The target is a bacterial DUF1425 domain-containing protein, and the binder is a small three-helix protein.

Target sequence: MKSVTVAFFALLLIFGCADKMSVKVVDNSIEGDIKVLSVNERIQEGGDLKEIQLHGENQTDAYIKLRYRVEWKDKDGFSVESLQSSWRELPVYKNADFNIRLIAPSPKAVKYMIFINK
Starting binder sequence: SLEEAYKQLYLGLQDIISYIEENGIVEEYLLNTLKNIYKDLKKIKKIYEKSKSKKYKEYAEFIKYQLKYLKRKIKRYEKKIKEQQ

Computed backbone of the complex, before any changes:
Amino acid sequence: MKSVTVAFFALLLIFGCADKMSVKVVDNSIEGDIKVLSVNERIQEGGDLKEIQLHGENQTDAYIKLRYRVEWKDKDGFSVESLQSSWRELPVYKNADFNIRLIAPSPKAVKYMIFINK
Amino acid sequence: SLEEAYKQLYLGLQDIISYIEENGIVEEYLLNTLKNIYKDLKKIKKIYEKSKSKKYKEYAEFIKYQLKYLKRKIKRYEKKIKEQQ
Repeated sequence: MKSVTVAFFALLLIFGCADKMSVKVVDNSIEGDIKVLSVNERIQEGGDLKEIQLHGENQTDAYIKLRYRVEWKDKDGFSVESLQSSWRELPVYKNADFNIRLIAPSPKAVKYMIFINK
Repeated sequence: SLEEAYKQLYLGLQDIISYIEENGIVEEYLLNTLKNIYKDLKKIKKIYEKSKSKKYKEYAEFIKYQLKYLKRKIKRYEKKIKEQQ
């Protein structure tokens, strides 16, 4: 019974529920304006750096100049030095999709938090 | 400064790769820009690995992996651009 239960929980961890928990909207004024549709990650075969793609949508009839940044962390939750900690701008037309692609600064950067606001 | 140059090169490679991956089309000028970024990062890595600073030695280690990543992408994009011709 224990081995079946452990396998079941391990399968749940594989489905990437934690990936959606890795996005934090910093400004409540943007809630409802932006919808995060997916957050996908991979390490390409033979590679060492995690790639992340956040796919979102501007839910409004207005142009939005988004701001975003990422904090990378190691497996223990400690910050990994990164040049991506500064806010970057992303203009998004009304009702348009957008993508934010991020590349880990080093192989030890395996956890992340993406921050989005206006 | 050298650190600002490194930052802009890293952000530039990220932007170009994002554009290519999103659009699925590789253009010659984008590929050439990635190759130039590779060369410049390699120079910066050499400078940083000789530094006495723990911070800059760590940046050299980061650049080592970023160069490996970029080389794989350039090789893949070279193949893809030939398929488009």

Nothing here was tested at the bench: the structures and every effect on binding are a model's predictions.

The first design carries three mutations: glutamine 14 to tyrosine on the binder's first helix, with tyrosine 59 to tryptophan and glutamine 66 to phenylalanine on its third. It scores far below the baseline, which stays as it was. In the baseline, Gln14 hydrogen-bonds to the target's Gln84 and to the backbone of Ile103, Tyr59 meets Glu81, and Gln66 bonds to the backbone of Pro105. With the mutations, the model no longer settles on a reliable placement. The added bulk of three large aromatics may be hard to fit here.

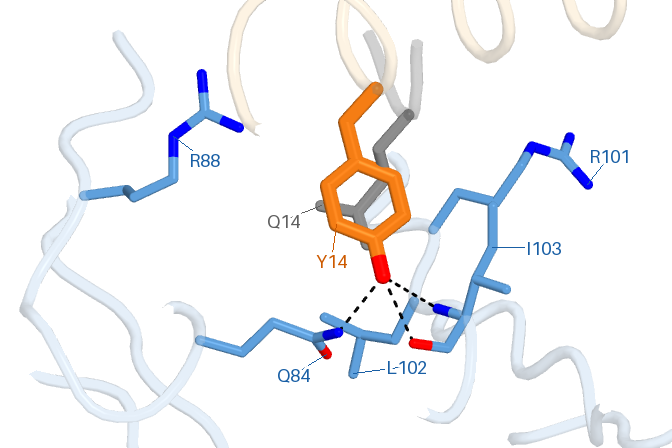
Binder glutamine 14 (gray) changed to tyrosine (orange), near target residues Gln84, Arg88, Arg101, Leu102 and Ile103 (blue). Dashes in these pictures mark polar contacts in a single prediction; the discussion ignores those that don't recur across predictions.

The next design changes glutamic acid 22 to glutamine, tyrosine 65 to phenylalanine and glutamine 66 to asparagine. The result is a large predicted loss, and the baseline holds. Glu22 had hydrogen-bonded to target Asn99, Tyr65 had packed against Asp48, Leu49 and Pro107, and Gln66 had bonded to the backbone of Pro105. All three replacements are close in shape to the originals, yet the predicted complex becomes unreliable. The contacts alone do not explain so steep a drop.

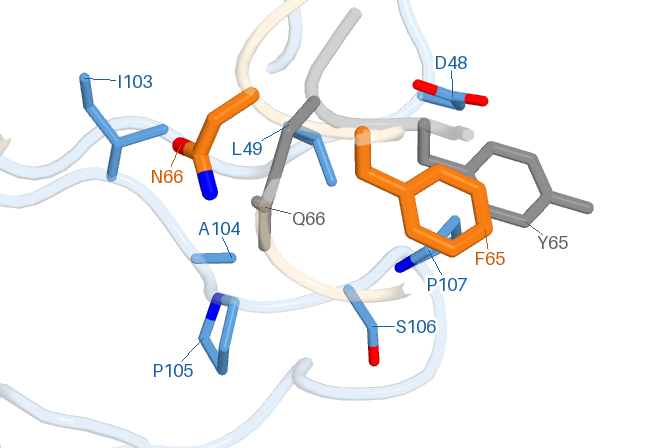
Tyrosine 65 to phenylalanine and glutamine 66 to asparagine on the binder, with target residues Asp48, Leu49 and Ile103 to Pro107.

A third design combines tyrosine 6 to tryptophan, arginine 72 to serine and lysine 73 to alanine. It too falls far below the baseline, which is kept. Tyr6 rests on target Leu83, Arg72 reaches the backbone of Gly46, and Lys73 pairs with Glu51 although Arg42, of like charge, is close by. No dependable pose survives the changes. One likely factor is that alanine 73 has no charge to offer Glu51, but the three effects cannot be separated.

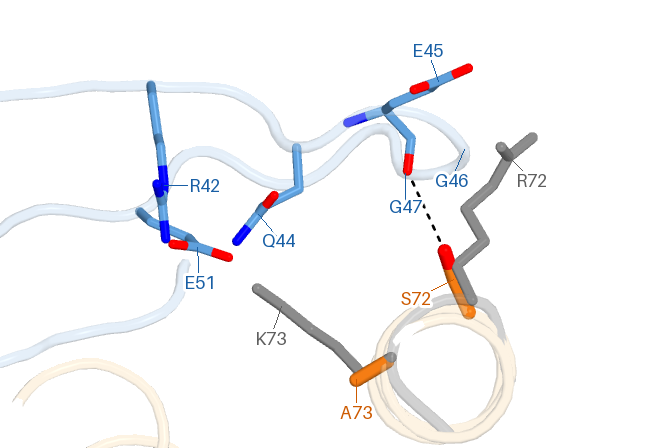
Arginine 72 to serine and lysine 73 to alanine on the binder, beside target residues Arg42, Gln44 to Gly47 and Glu51.

Next come glutamic acid 21 to lysine, on the first helix, and lysine 68 to glycine, on the third. Again the predicted loss is large, and the baseline is unchanged. Glu21 had lain against target Arg101, while Lys68 had formed a salt bridge with Asp48. The model cannot place the mutated binder with confidence. Both mutations probably work against the local charges: one sets a positive group near an arginine, and the other takes away the partner of an aspartate.

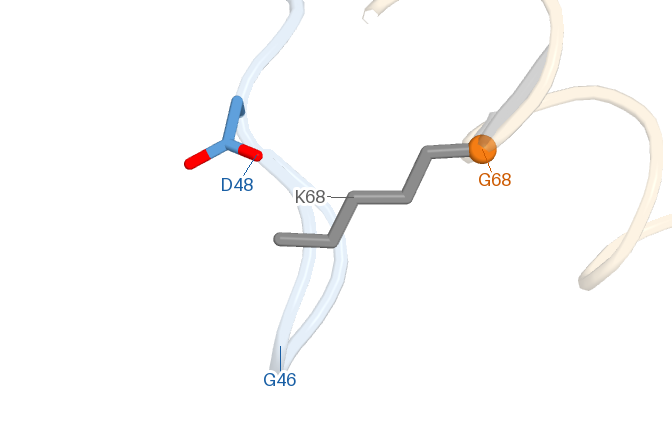
Lysine 68 to glycine on the binder, laid onto the baseline's pose, near target Gly46 and Asp48.

This design pairs glutamic acid 22 to tyrosine with arginine 72 to isoleucine. A predicted gain follows, and the design becomes the new baseline. Tyr22 gives up the hydrogen bond to target Asn99 but still packs against it; Ile72 likewise loses its bond to the backbone of Gly46 and keeps the packing. Nearby, Lys73 now also lies against Gln44. A plausible reading is that extra nonpolar surface is worth more here than the lost polar contacts, though neither mutation is tested alone.

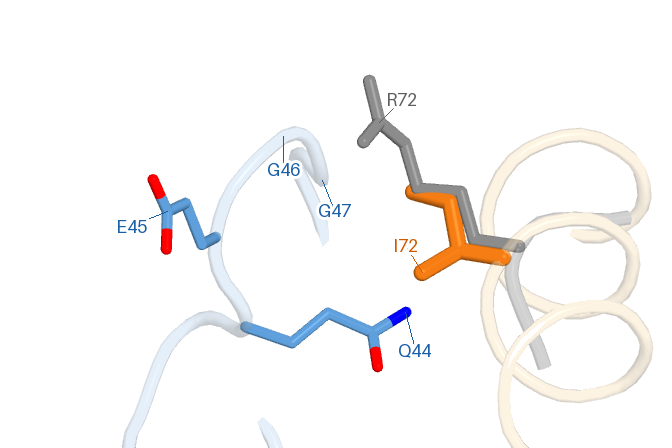
Arginine 72 to isoleucine on the binder, against the target's Gln44, Glu45, Gly46 and Gly47.

On that new baseline, glutamine 14 becomes glutamic acid and phenylalanine 62 becomes glutamine. The design scores level with the baseline, so neither mutation is carried forward. Glu14 forms a salt bridge with target Arg88 and keeps its bond to the backbone of Ile103, but loses Gln84 and the packing on Arg101 and Leu102. Gln62 bonds to the backbone of Glu81 and still touches Pro105, but leaves Ser106. The gains and losses may simply offset each other.

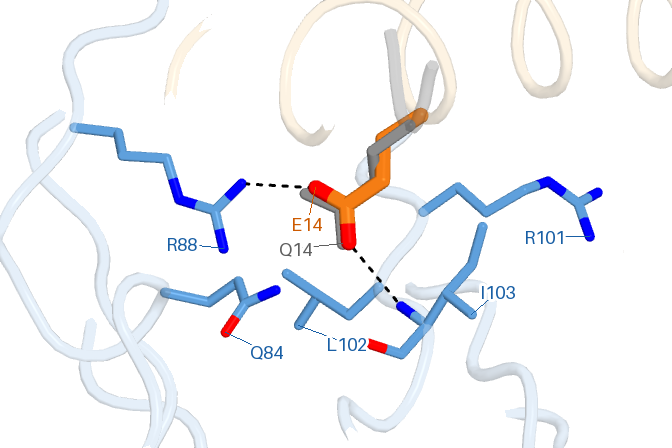
Glutamine 14 to glutamic acid on the binder, near target residues Gln84, Arg88, Arg101, Leu102 and Ile103.

Isoleucine 17 to glutamic acid and glutamic acid 21 to aspartic acid are tried together. The outcome is a large predicted loss, leaving the baseline in place. Ile17 had only grazed Arg101 and Ile103 of the target, while Glu21 had bridged to Arg42 and packed on Arg101. Neither new residue has a trustworthy position. Aspartate keeps the negative charge on a shorter side chain, which may not reach the arginines as well.

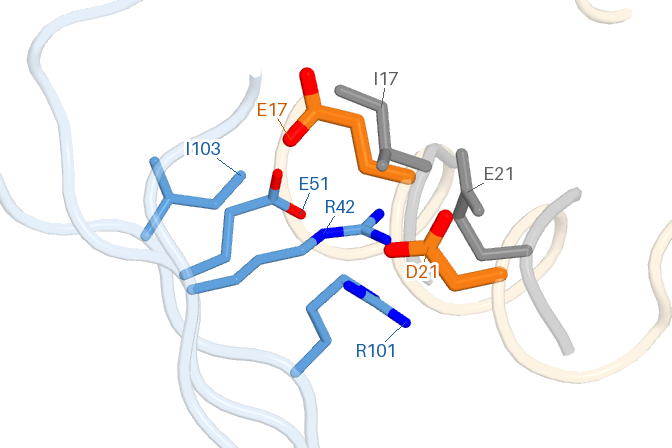
Isoleucine 17 to glutamic acid and glutamic acid 21 to aspartic acid on the binder, laid onto the baseline's pose, near target Arg42, Glu51, Arg101 and Ile103.

Another design puts isoleucine at two positions, replacing glutamic acid 21 and phenylalanine 62. It scores far below the baseline, which remains. Phe62 had packed on target Pro105 and Ser106, and Glu21 had held its salt bridge with Arg42. The modelled complex loses its certainty. Isoleucine 21 cannot pair with an arginine, which probably contributes; how much position 62 adds is unclear.

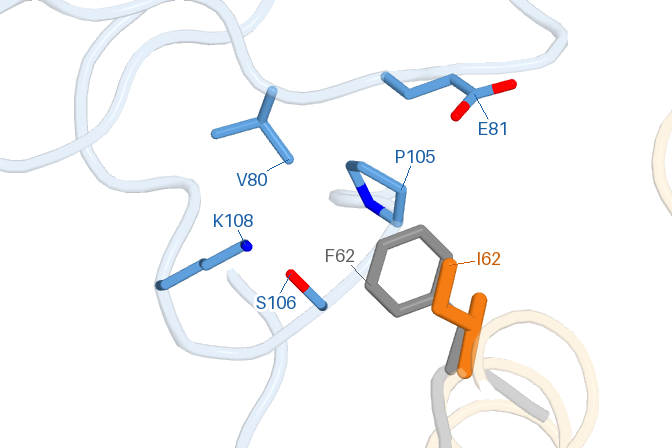
Phenylalanine 62 to isoleucine on the binder, with target residues Val80, Glu81, Pro105, Ser106 and Lys108.

Leucine 13 to phenylalanine, tyrosine 59 to lysine and tyrosine 69 to valine make up the next design. The predicted loss is large, and the baseline stands. Leu13 and Tyr59 make only marginal contact with the target, but Tyr69 packs on Leu49, Glu51 and Ile103 and hydrogen-bonds to Glu51. The model finds no secure arrangement for the new version. Valine is smaller and cannot make that hydrogen bond, a likely part of the problem.

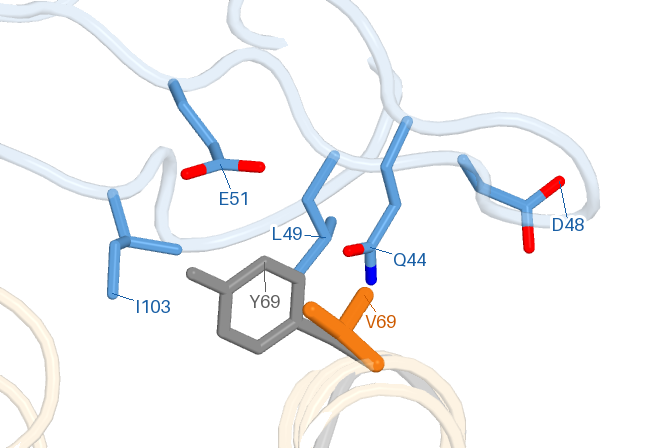
Tyrosine 69 to valine on the binder, laid onto the baseline's pose, near target Gln44, Asp48, Leu49, Glu51 and Ile103.

Here leucine 13 changes to valine, and tyrosines 22 and 59 both change to histidine. The design scores plainly below the baseline, which is retained. This time the pose can be read. His22 hydrogen-bonds to target Asn99 where Tyr22 had packed, His59 loses its light touch on Glu81 and Leu83, and Val13 still just brushes Ile103. Gln14, itself unchanged, no longer packs on Arg101. Histidine's smaller ring may cover less of the target than tyrosine does.

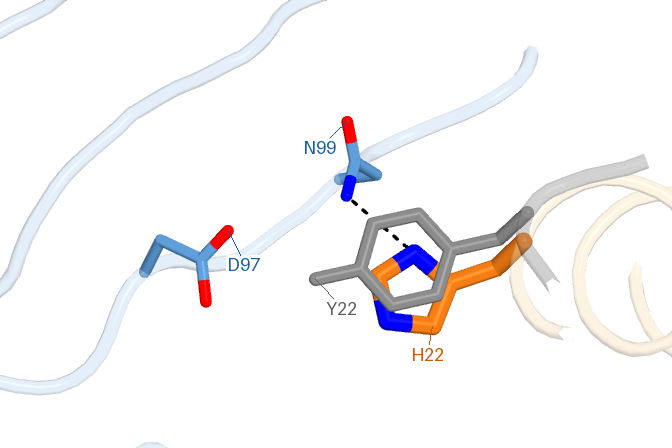
Tyrosine 22 to histidine on the binder, beside target Asp97 and Asn99.

Lysine 7 to proline, glutamic acid 21 to valine and glutamic acid 58 to tyrosine follow. The design suffers a large predicted loss, and the baseline does not move. Lys7 had packed on target Leu83, Glu21 had bridged to Arg42, and Glu58 had paired with Lys108. None of these contacts can be relied on afterward. Proline tends to disrupt a helix, so the first helix itself may be disturbed.

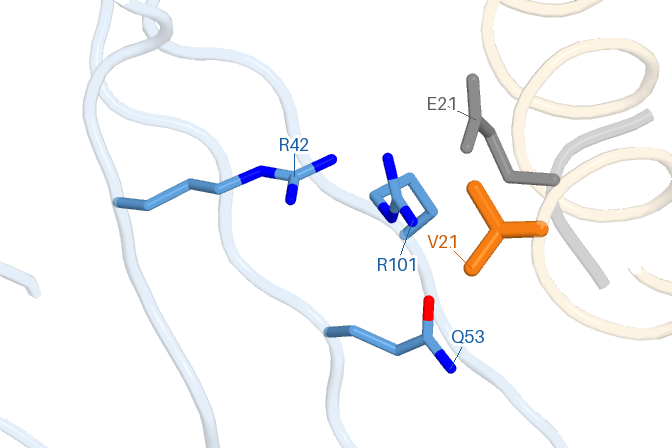
Glutamic acid 21 to valine on the binder, near target Arg42, Gln53 and Arg101.

Glutamine 14 to lysine is combined with tyrosine 22 to glutamine. This design lands far below the baseline, which is kept. Gln14 had linked to target Gln84 and the backbone of Ile103 while packing on Arg101 and Leu102; Tyr22 had packed on Asn99. The predicted placement breaks down. Lysine 14 brings a positive charge toward Arg88 and Arg101, where repulsion is a reasonable suspect.

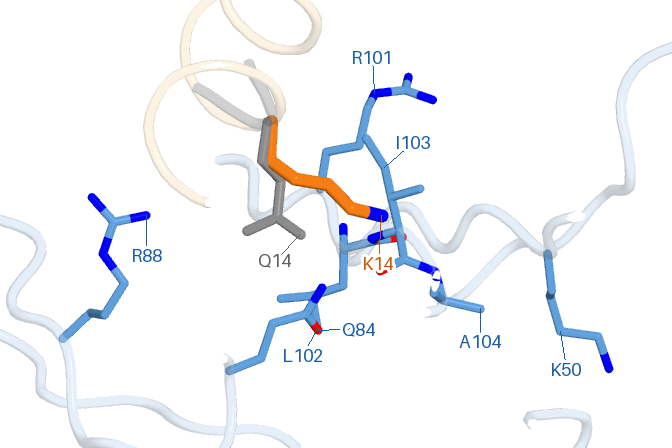
Glutamine 14 to lysine on the binder, laid onto the baseline's pose, with target Lys50, Gln84, Arg88 and Arg101 to Ala104.

The next pair is lysine 7 to asparagine and tyrosine 69 to arginine. A large predicted loss results, with no change of baseline. Lys7 had packed on target Leu83, and Tyr69 had combined packing on Leu49, Glu51 and Ile103 with a hydrogen bond to Glu51. The mutated interface is left unresolved. Arginine could in principle pair with Glu51, so losing the aromatic ring probably matters more than charge.

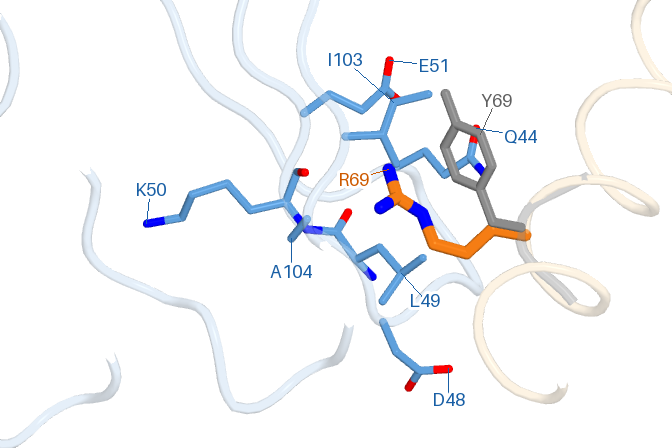
Tyrosine 69 to arginine on the binder, laid onto the baseline's pose, near target Gln44, Asp48 to Glu51, Ile103 and Ala104.

Lysine 7 to glutamic acid and isoleucine 17 to lysine come next, both on the first helix. The design scores far below the baseline, which carries on. Lys7 had packed on target Leu83, and Ile17 had lightly touched Arg101 and Ile103. No convincing pose remains. Placing a charge at position 17, beside nonpolar Ile103, may be unfavorable whichever its sign.

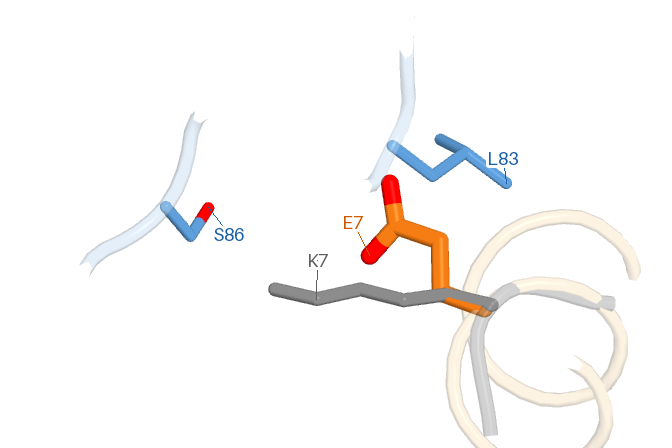
Lysine 7 to glutamic acid on the binder, laid onto the baseline's pose, near target Leu83 and Ser86.

Now leucine 13 changes to isoleucine and glutamine 14 to glutamic acid. The model predicts a gain, and this design becomes the new baseline. Glu14 forms a salt bridge with target Arg88, keeps its bond to the backbone of Ile103 and still packs on Leu102 and Ile103, while giving up Gln84 and Arg101. Ile13 only skims Ile103, as leucine did. Around them, Tyr10 trades its hydrogen bond to Gln84 for packing on Ile103, Leu11 gains contact with Gln84, and Ile17 with Arg101. Opposite charges at Glu14 and Arg88 probably help, but the share due to isoleucine 13 is not isolated.

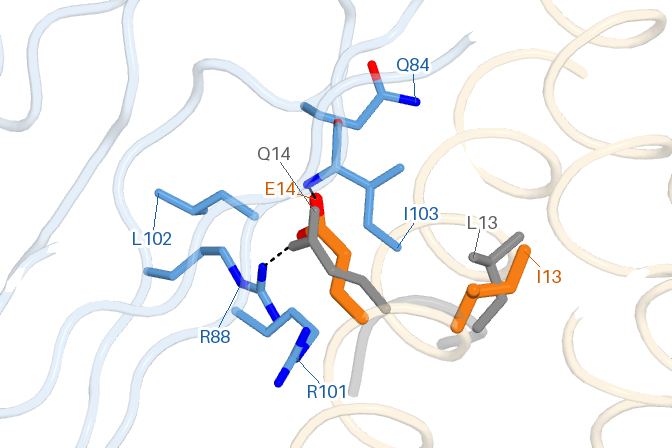
Leucine 13 to isoleucine and glutamine 14 to glutamic acid on the binder, near target Gln84, Arg88, Arg101, Leu102 and Ile103.

Tyrosine 19 to lysine, phenylalanine 62 to glutamine and glutamine 66 to threonine are made together on that design. It scores above the baseline and replaces it. Gln62 bonds to the backbone of target Glu81 and packs on Pro105 instead of Ser106. Thr66 loses the bond to the backbone of Pro105 and merely brushes Leu49. Position 19 has no steady contact before or after, so its contribution cannot be read from the interface. Glu21 gains a salt bridge with Arg101 in place of packing, while Leu11 loses Gln84. The polar bond at 62 may help, but no single mutation can be given the credit.

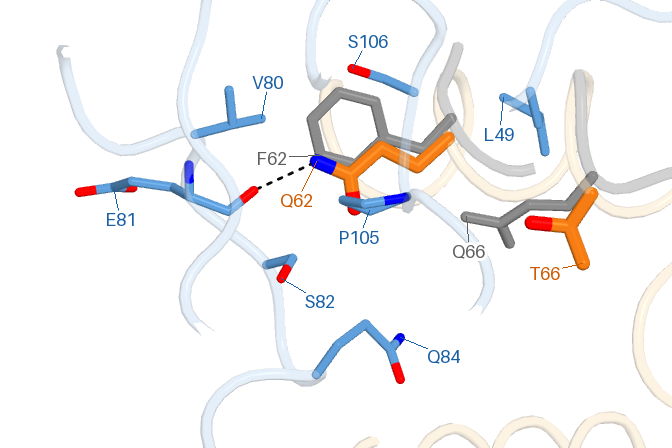
Phenylalanine 62 to glutamine and glutamine 66 to threonine on the binder, with target Leu49, Val80 to Ser82, Gln84, Pro105 and Ser106.

That last design is the best overall, a large predicted gain over the start.

Final binder sequence: SLEEAYKQLYLGIEDIISKIEYNGIVEEYLLNTLKNIYKDLKKIKKIYEKSKSKKYKEYAEQIKYTLKYLKIKIKRYEKKIKEQQ

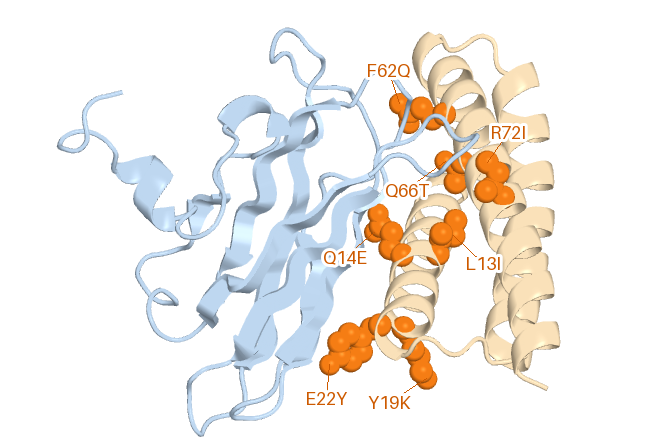
The whole final complex, with the target in pale blue, the binder in pale orange and the side chains that differ from the start as orange spheres.

Taken together, the predictions favor a binder that matches this target's charges and keeps well-packed side chains between them. On the first helix, position 21 appears to need glutamic acid, facing Arg42 and Arg101: lysine, aspartic acid, isoleucine and valine all came with large losses, though always alongside other mutations. Position 14 favors glutamic acid near Arg88, and lysine or tyrosine looks best avoided. Position 22 favors tyrosine against Asn99 over glutamine or histidine. Position 17 seems to want a nonpolar residue rather than a charge, and lysine 7, over Leu83, is best left alone.

On the third helix, Tyr69 looks central, its aromatic ring packing on Leu49 and Ile103 while it bonds to Glu51; neither valine nor arginine stood in for it. Lys68 and Lys73 offer positive charge to Asp48 and Glu51, and the designs that removed either one lost heavily. Isoleucine suits position 72 better than serine does, as far as combined mutations can show. Position 62 accepts glutamine, and position 66 accepts threonine even without the backbone bond, whereas phenylalanine and asparagine at 66 appeared only in failing combinations. The broad caution is to avoid positive charge near Arg88 and Arg101, and to avoid trimming the side chains that answer Asp48 and Glu51.